# Reading a nanobody interface with a streptococcal bacteriocin immunity protein

Target, a Streptococcus bacteriocin immunity protein or possibly one domain of it: MIPIDRKRFFQLVATVYNHDRHQLTQNCQEALFEAAKALEKGEEPTLIVARLAYYVNIELLAFGVGTRAPNSLGELAMFLNHHKGTYAFKGLW

Starting binder, a 115-residue nanobody: QVQLQESGGGLVQPGGSLRLSCAASGSSVSELYIGWYRQPPGKQREWVATIFSLGTAFYADSVKGRFAISRDNAKNTVYLQMNDLKPEDTAVYYCNAAKRIRQSWGQGTQVTVSS

This is the structural model for those sequences.
């Protein structure tokens, strides 16, 4: 299990929410709002990662060719997928 | 419905200080994410600082170390203390209250930093 840096996690969520939320769907905005709330309250971050990764990854797929997703959303996605238990070597099997 | 009233803008010399206020009604500031945004002349509105519902604060890189956001729950008011002001800080400053996908904006207050 990879430990989650809660301070960095919150910083990434806050950056997307504060700077770029207006470019996102309502579902993703709600997910970010709830993730920030849960992080601030000290809730277990593994569950927050799992819930938020679903919405963030779908959001990135919705940005197609010719529409550039915010860099902040991509950085958050990398963080979430790293902690969600996605393994690079699964693709070798 | 949340209503927001900004105040505290004005003309100040570089290096000076101002404190902006955002008074909220219709909901407690402790249940909202309250942020300051600014629109410099001829530019798009940009995020400045946010205080989350339990008091955690975040800042844009351009204002880190110079600006401080704070909250007085008894007065239902959020403040932006702006120190070491620079001409680049010249903008209309807007308060935003957000809850999930709902948000409210204040009318804006002008800050002018001129040498």

The site is a helical surface running from the target's F10 to K41, with aromatic, polar and charged side chains. Numbering is sequential along each chain and follows no antibody scheme. All structures and binding effects here are predicted by computation, not measured. Each trial mutates the best design so far, called the parent sequence.

## The CDR loops and the target's aromatic residues

Q: Trial 1 makes F52I and L54A. The binder's F52 packs against target F10, A14 and A36, while L54 lies against target E40 and K41. What happens?

A: Computed binding goes down sharply, and no reliable pose emerges. Both side chains shrink, so lost packing is plausible, but neither mutation is tested alone.

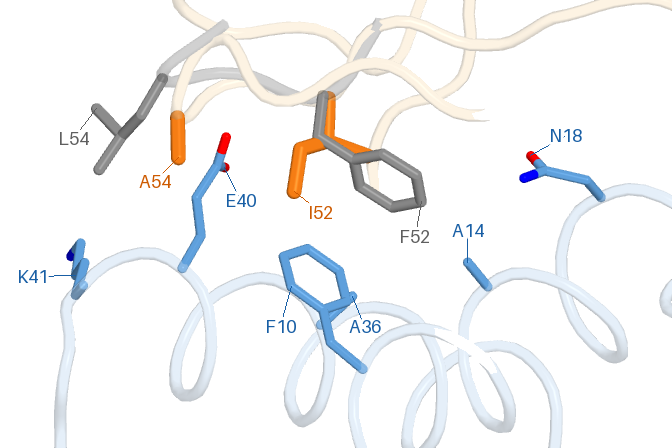
F52I and L54A overlaid on the parent pose near target F10, A14 and E40, with old side chains gray, new ones orange and target residues blue. Throughout, dashed lines are the polar contacts of just the one model drawn; the description keeps to bonds found in a majority of the models.

Q: The binder's Y33 rests on target Y17, F33 and A36 and hydrogen-bonds to the backbone of target F33 and K37. How does Y33Q fare in trial 2?

A: It scores below the parent sequence. The binder docks differently, with glutamine keeping the K37 bond and lying against target K37 and E40. An amide probably cannot replace the ring's packing.

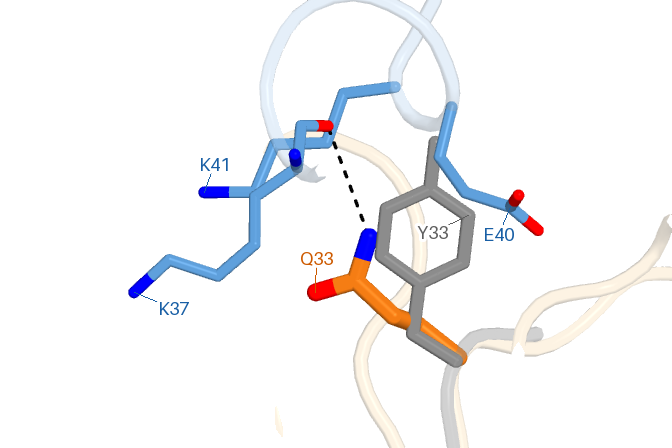
Y33Q near target K37, E40 and K41, with the parent overlaid on the variant's pose.

Q: Trial 3 tests R100G. The binder's R100 forms salt bridges with target E30 and E34, packs against target F33 and bonds through its backbone to target Y17. What follows?

A: The modelled interface deteriorates badly, leaving no dependable pose. Glycine removes charge and packing and loosens the loop, which this parent sequence apparently cannot absorb.

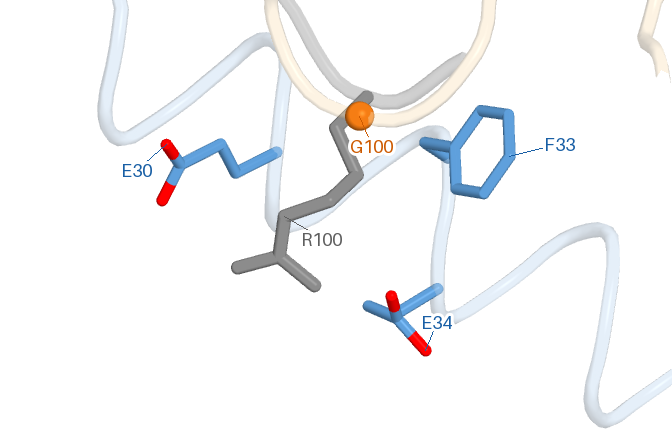
R100G overlaid on the parent pose near target E30, F33 and E34.

Q: The binder's T50 packs against and hydrogen-bonds to target N18. What does T50R do in trial 4?

A: It is predicted to be harmful. Arginine keeps the N18 contacts and reaches target Y17, but sits near the positive target R21, so repulsion may contribute. Binder F52 gains contact with Y17, while binder R100 loses its bond there.

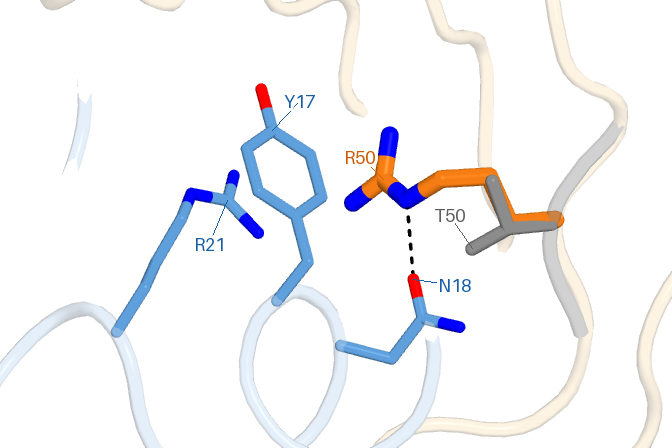
T50R beside target Y17, N18 and R21.

Q: Trial 5 pairs Y33N with T50D, replacing the binder's ring on target Y17, F33 and A36 and its threonine on target N18. What results?

A: Computed binding drops steeply. Aspartate still bonds to N18, but asparagine only grazes the target. The missing ring is a likely cause, though aspartate may share the blame.

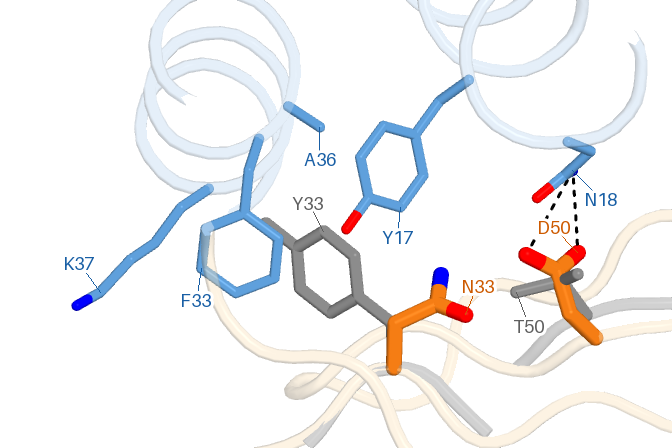
Y33N and T50D near target Y17, N18 and F33.

Q: The binder's F58 covers target F10, Q11 and A14. How does F58L compare in trial 6?

A: It scores far below the parent sequence. Leucine keeps F10 and Q11 but misses A14, and binder T50 stops packing against target N18. Its short, branched shape may fill this space poorly.

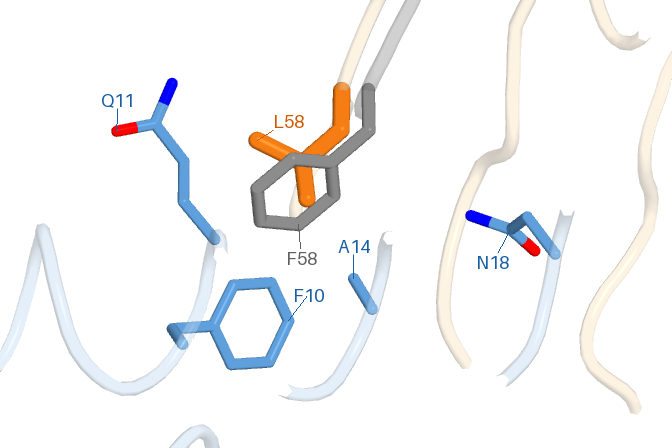
F58L beside target F10, Q11 and A14.

Q: Trial 7 combines Y33S and I101V. The binder's Y33 sits on target Y17, F33 and A36, and I101 touches target Q26. What is the effect?

A: The pair is predicted to be very harmful. In an altered pose, serine merely brushes target E40 and valine finds no lasting partner. This again suggests that binder position 33 needs its ring.

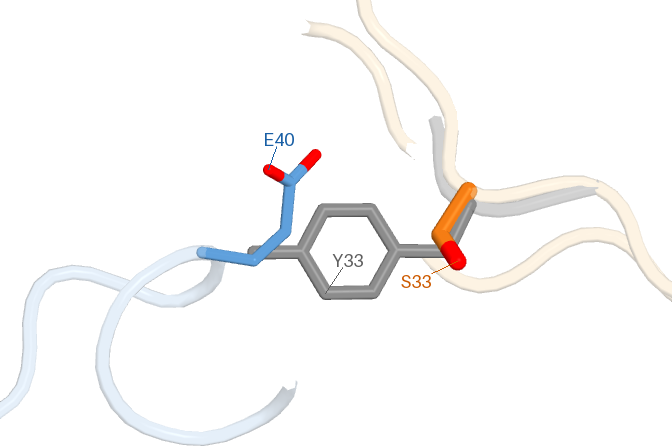
Y33S near target E40, with the parent overlaid on the variant's pose.

## The loop flanks, from target R21 to E40

Q: Trial 8 makes F58L and N96R. The binder's F58 covers target F10, Q11 and A14, and N96 hydrogen-bonds to target R21. What happens?

A: The modelled interface deteriorates severely, with no trustworthy pose. Arginine could repel R21, but F58L is already damaging alone, so N96R's share is unknown.

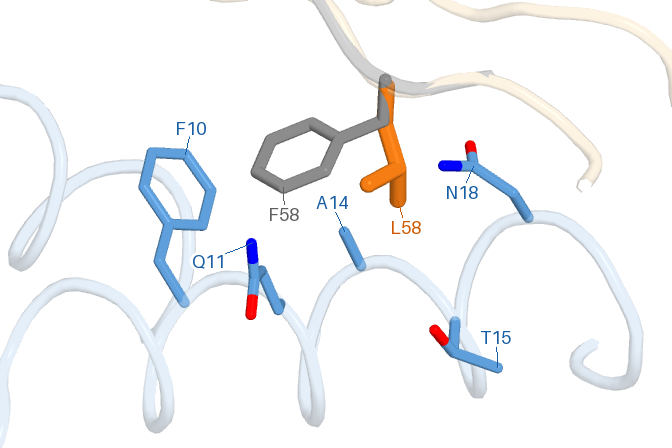
F58L overlaid on the parent pose near target F10, Q11 and A14.

Q: The binder's L54 lies against target E40 and K41, and K99 against target F33. How do L54Y and K99Y fare in trial 9?

A: Computed binding goes down. The pose changes, bringing Y54 onto target F10 and leaving Y99 without a steady contact. One or both rings may fit the original arrangement poorly.

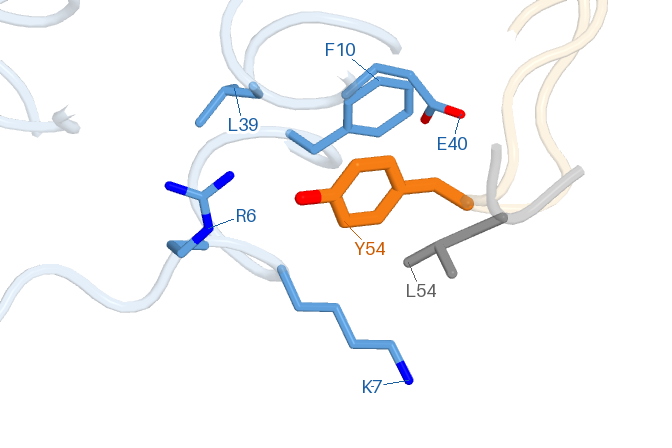
L54Y near target K7, F10 and E40, with the parent overlaid on the variant's pose.

Q: Trial 10 makes F52L, L54I and T56V. The binder's F52 meets target F10, A14 and A36, L54 meets E40 and K41, and T56 touches F10 and hydrogen-bonds to E40. What follows?

A: The variant scores far below the parent sequence and has no credible pose. Losing a ring and a hydroxyl that suits glutamate could explain this, though the effects cannot be separated.

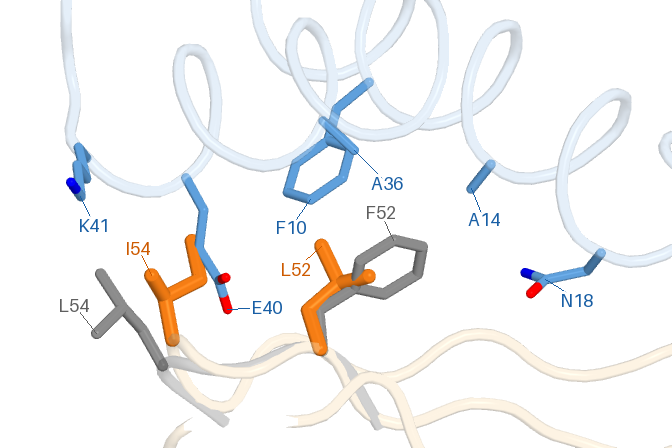
F52L and L54I overlaid on the parent pose near target F10, A14 and E40.

Q: Trial 11 tries R100Y, replacing the binder arginine that pairs with target E30 and E34 and lies on target F33. What results?

A: Computed binding falls a long way, and the pose is uncertain. A ring apparently cannot compensate for the salt bridges in this parent sequence.

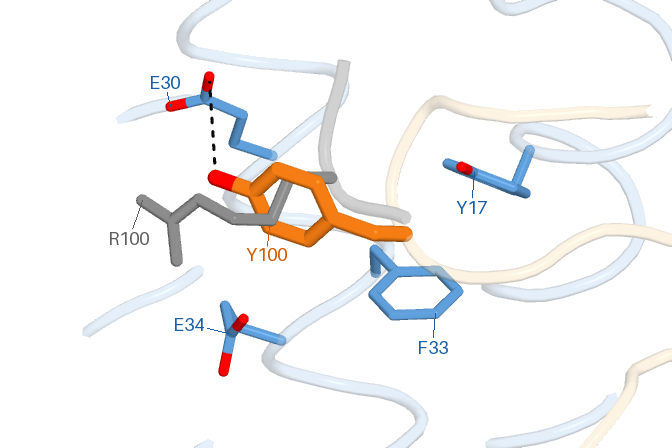
R100Y near target Y17, E30, F33 and E34.

Q: Trial 12 combines L54Y, N96A and R100T, at binder positions touching target E40 and K41, R21, and E30, F33 and E34, respectively. What is the effect?

A: The modelled interface deteriorates. Tyrosine preserves leucine's contacts, but alanine loses R21 and threonine only skims target Y17 and F33. Binder Y37 and S53 also lose hydrogen bonds, to target N18 and E40 respectively. These polar losses probably add up.

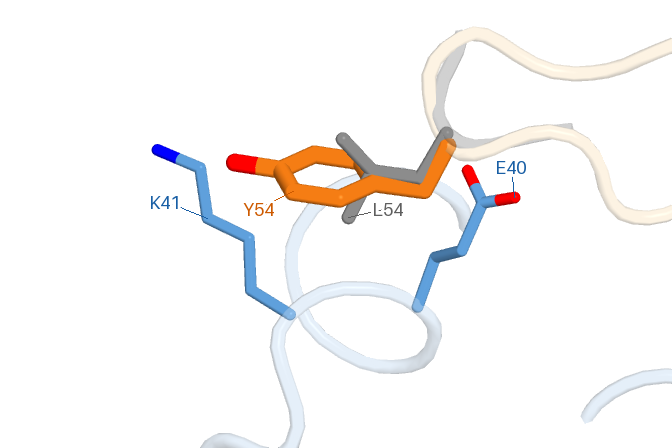
L54Y beside target E40 and K41.

## CDR3 and the rim of the site

Q: The binder's Q103 hydrogen-bonds to target R21. What does Q103E do in trial 13?

A: Computed binding goes up, and Q103E joins the parent sequence. Glutamate forms a salt bridge with R21 and a hydrogen bond to target H22. Adding a complementary charge at nearly the same size likely explains the gain.

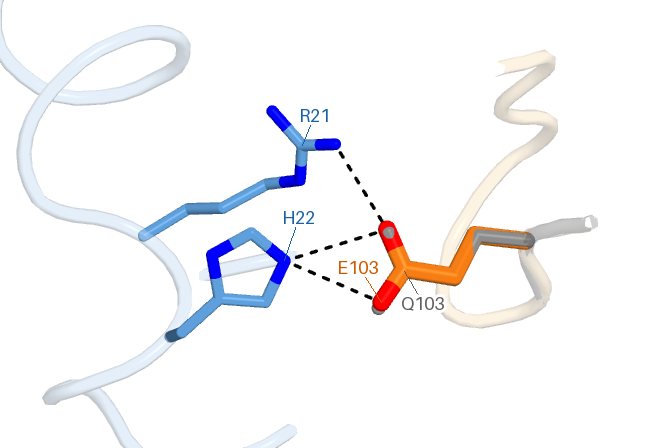
Q103E beside target R21 and H22.

Q: Trial 14 makes S53L and R100G. The binder's S53 hydrogen-bonds to target E40, and R100 engages target E30, F33 and E34. How does the pair fare?

A: It scores above the parent sequence, and both mutations are kept. Leucine packs against target K37 and retains the backbone bond to E40. Glycine makes little contact, but binder I101 gains a backbone bond to E30. R100G alone was very harmful in trial 3, so S53L, Q103E or both may supply enough grip to let the loop resettle.

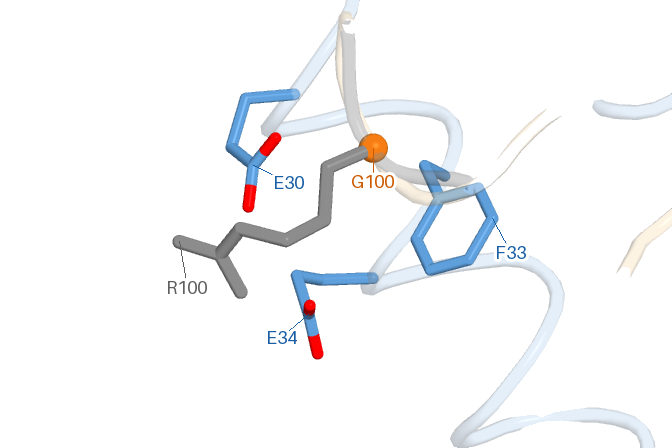
R100G near target E30, F33 and E34.

Q: Trial 15 tests Y33F and F58M. The binder's Y33 packs on target Y17, F33 and A36 and bonds to the target backbone, while F58 covers target F10, Q11 and A14. What happens?

A: The pair is predicted to be harmless but no better, and is not kept. Phenylalanine preserves the packing without the hydrogen bonds, suggesting the ring matters more than the hydroxyl. Methionine touches target Q11, A14 and T15.

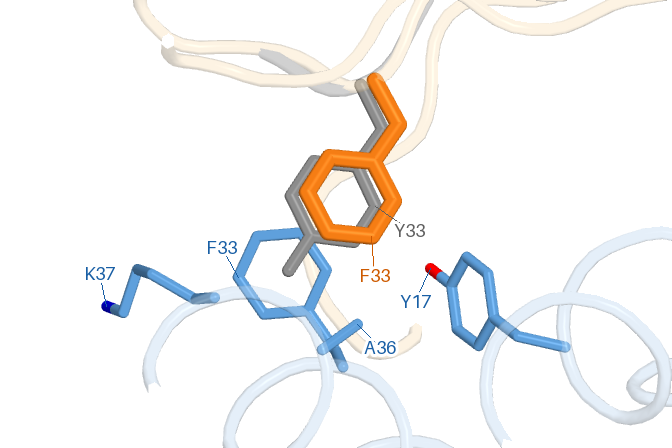
Y33F among target Y17, F33, A36 and K37.

Q: Trial 16 makes L32Y, F58M and I101S. The binder's L32 has no steady partner, F58 covers target F10, Q11 and A14, and I101 touches target Q26 and E30. What follows?

A: The modelled interface improves, and all three enter the parent sequence. Serine adds a hydrogen bond to E30 and contact with target Q29, a plausible benefit on this polar patch. Methionine gives up F10 but, unlike leucine, holds A14. Y32 makes no lasting contact, and no single mutation can take the credit.

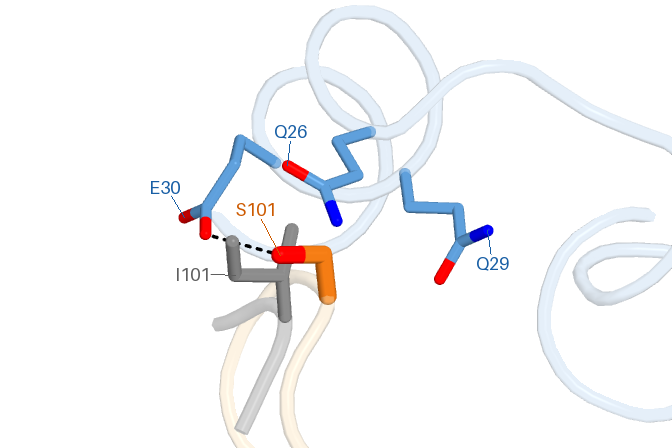
I101S beside target Q26, Q29 and E30.

Q: The binder's G55 bonds through its backbone to target E40. What does G55N do in trial 17?

A: Computed binding is essentially unchanged, and glycine stays. Asparagine makes the same bond, and its side chain seems to add nothing.

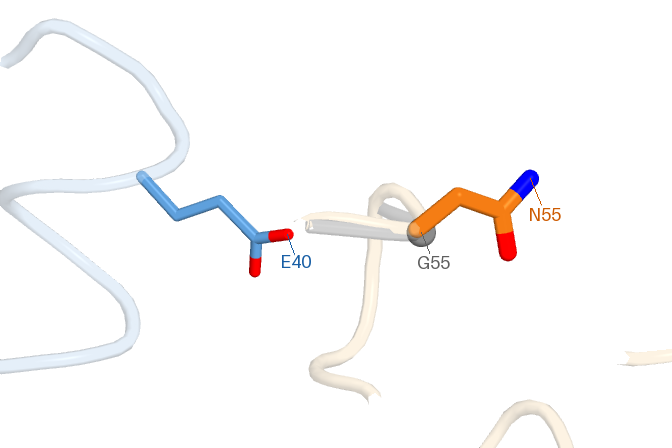
G55N beside target E40.

Q: Trial 18 pairs E31I with E103M. The binder's E31 grazes target F33, while E103 bonds to target R21 and H22. What results?

A: The variant scores far below the parent sequence. Neither new residue holds a contact, and binder Y37 loses its bond to R21. Given trial 13, the missing charge at position 103 is the likelier cause.

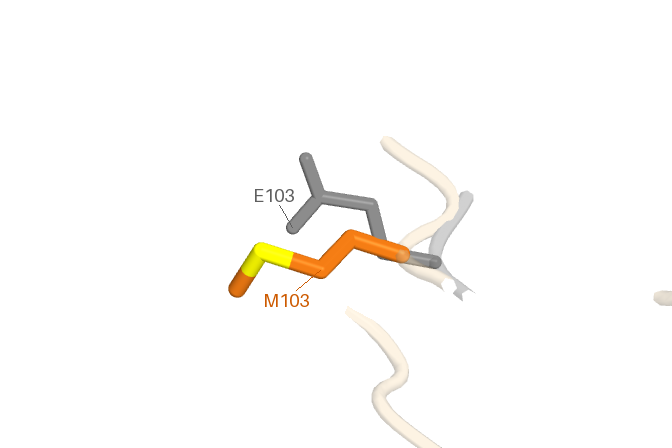
E103M with the parent overlaid on the variant's pose, and no target residue near enough to draw.

## The whole interface

The best design comes from trial 16 and carries L32Y, S53L, F58M, R100G, I101S and Q103E. It scores far above the start, with a confidently predicted interface.

Final sequence: QVQLQESGGGLVQPGGSLRLSCAASGSSVSEYYIGWYRQPPGKQREWVATIFLLGTAMYADSVKGRFAISRDNAKNTVYLQMNDLKPEDTAVYYCNAAKGSRESWGQGTQVTVSS

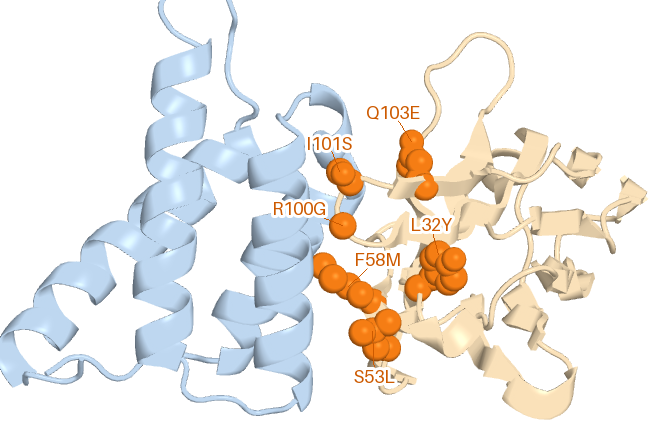
The final complex, with the target pale blue, the binder pale orange and mutated side chains as orange spheres.

The predictions favor an aromatic ring at binder position 33, against target Y17, F33 and A36. They favor retaining binder F52 on target F10 and A14, although it is never mutated alone, and phenylalanine or methionine at binder position 58, reaching A14.

Around target R21, they favor binder E103, supported by hydrogen bonds from binder Y37 and N96, with T50 on nearby target N18. Target E40 is held by the backbone of binder residues 53 to 56 and the T56 hydroxyl, with binder leucines 53 and 54 against target K37 and K41. Target E30 pairs with binder R100 or, in the later background, with S101 next to G100.

The predictions argue against small or amide side chains at binder position 33, leucine at 58, added positive charge near target R21, and removing binder R100 without support elsewhere.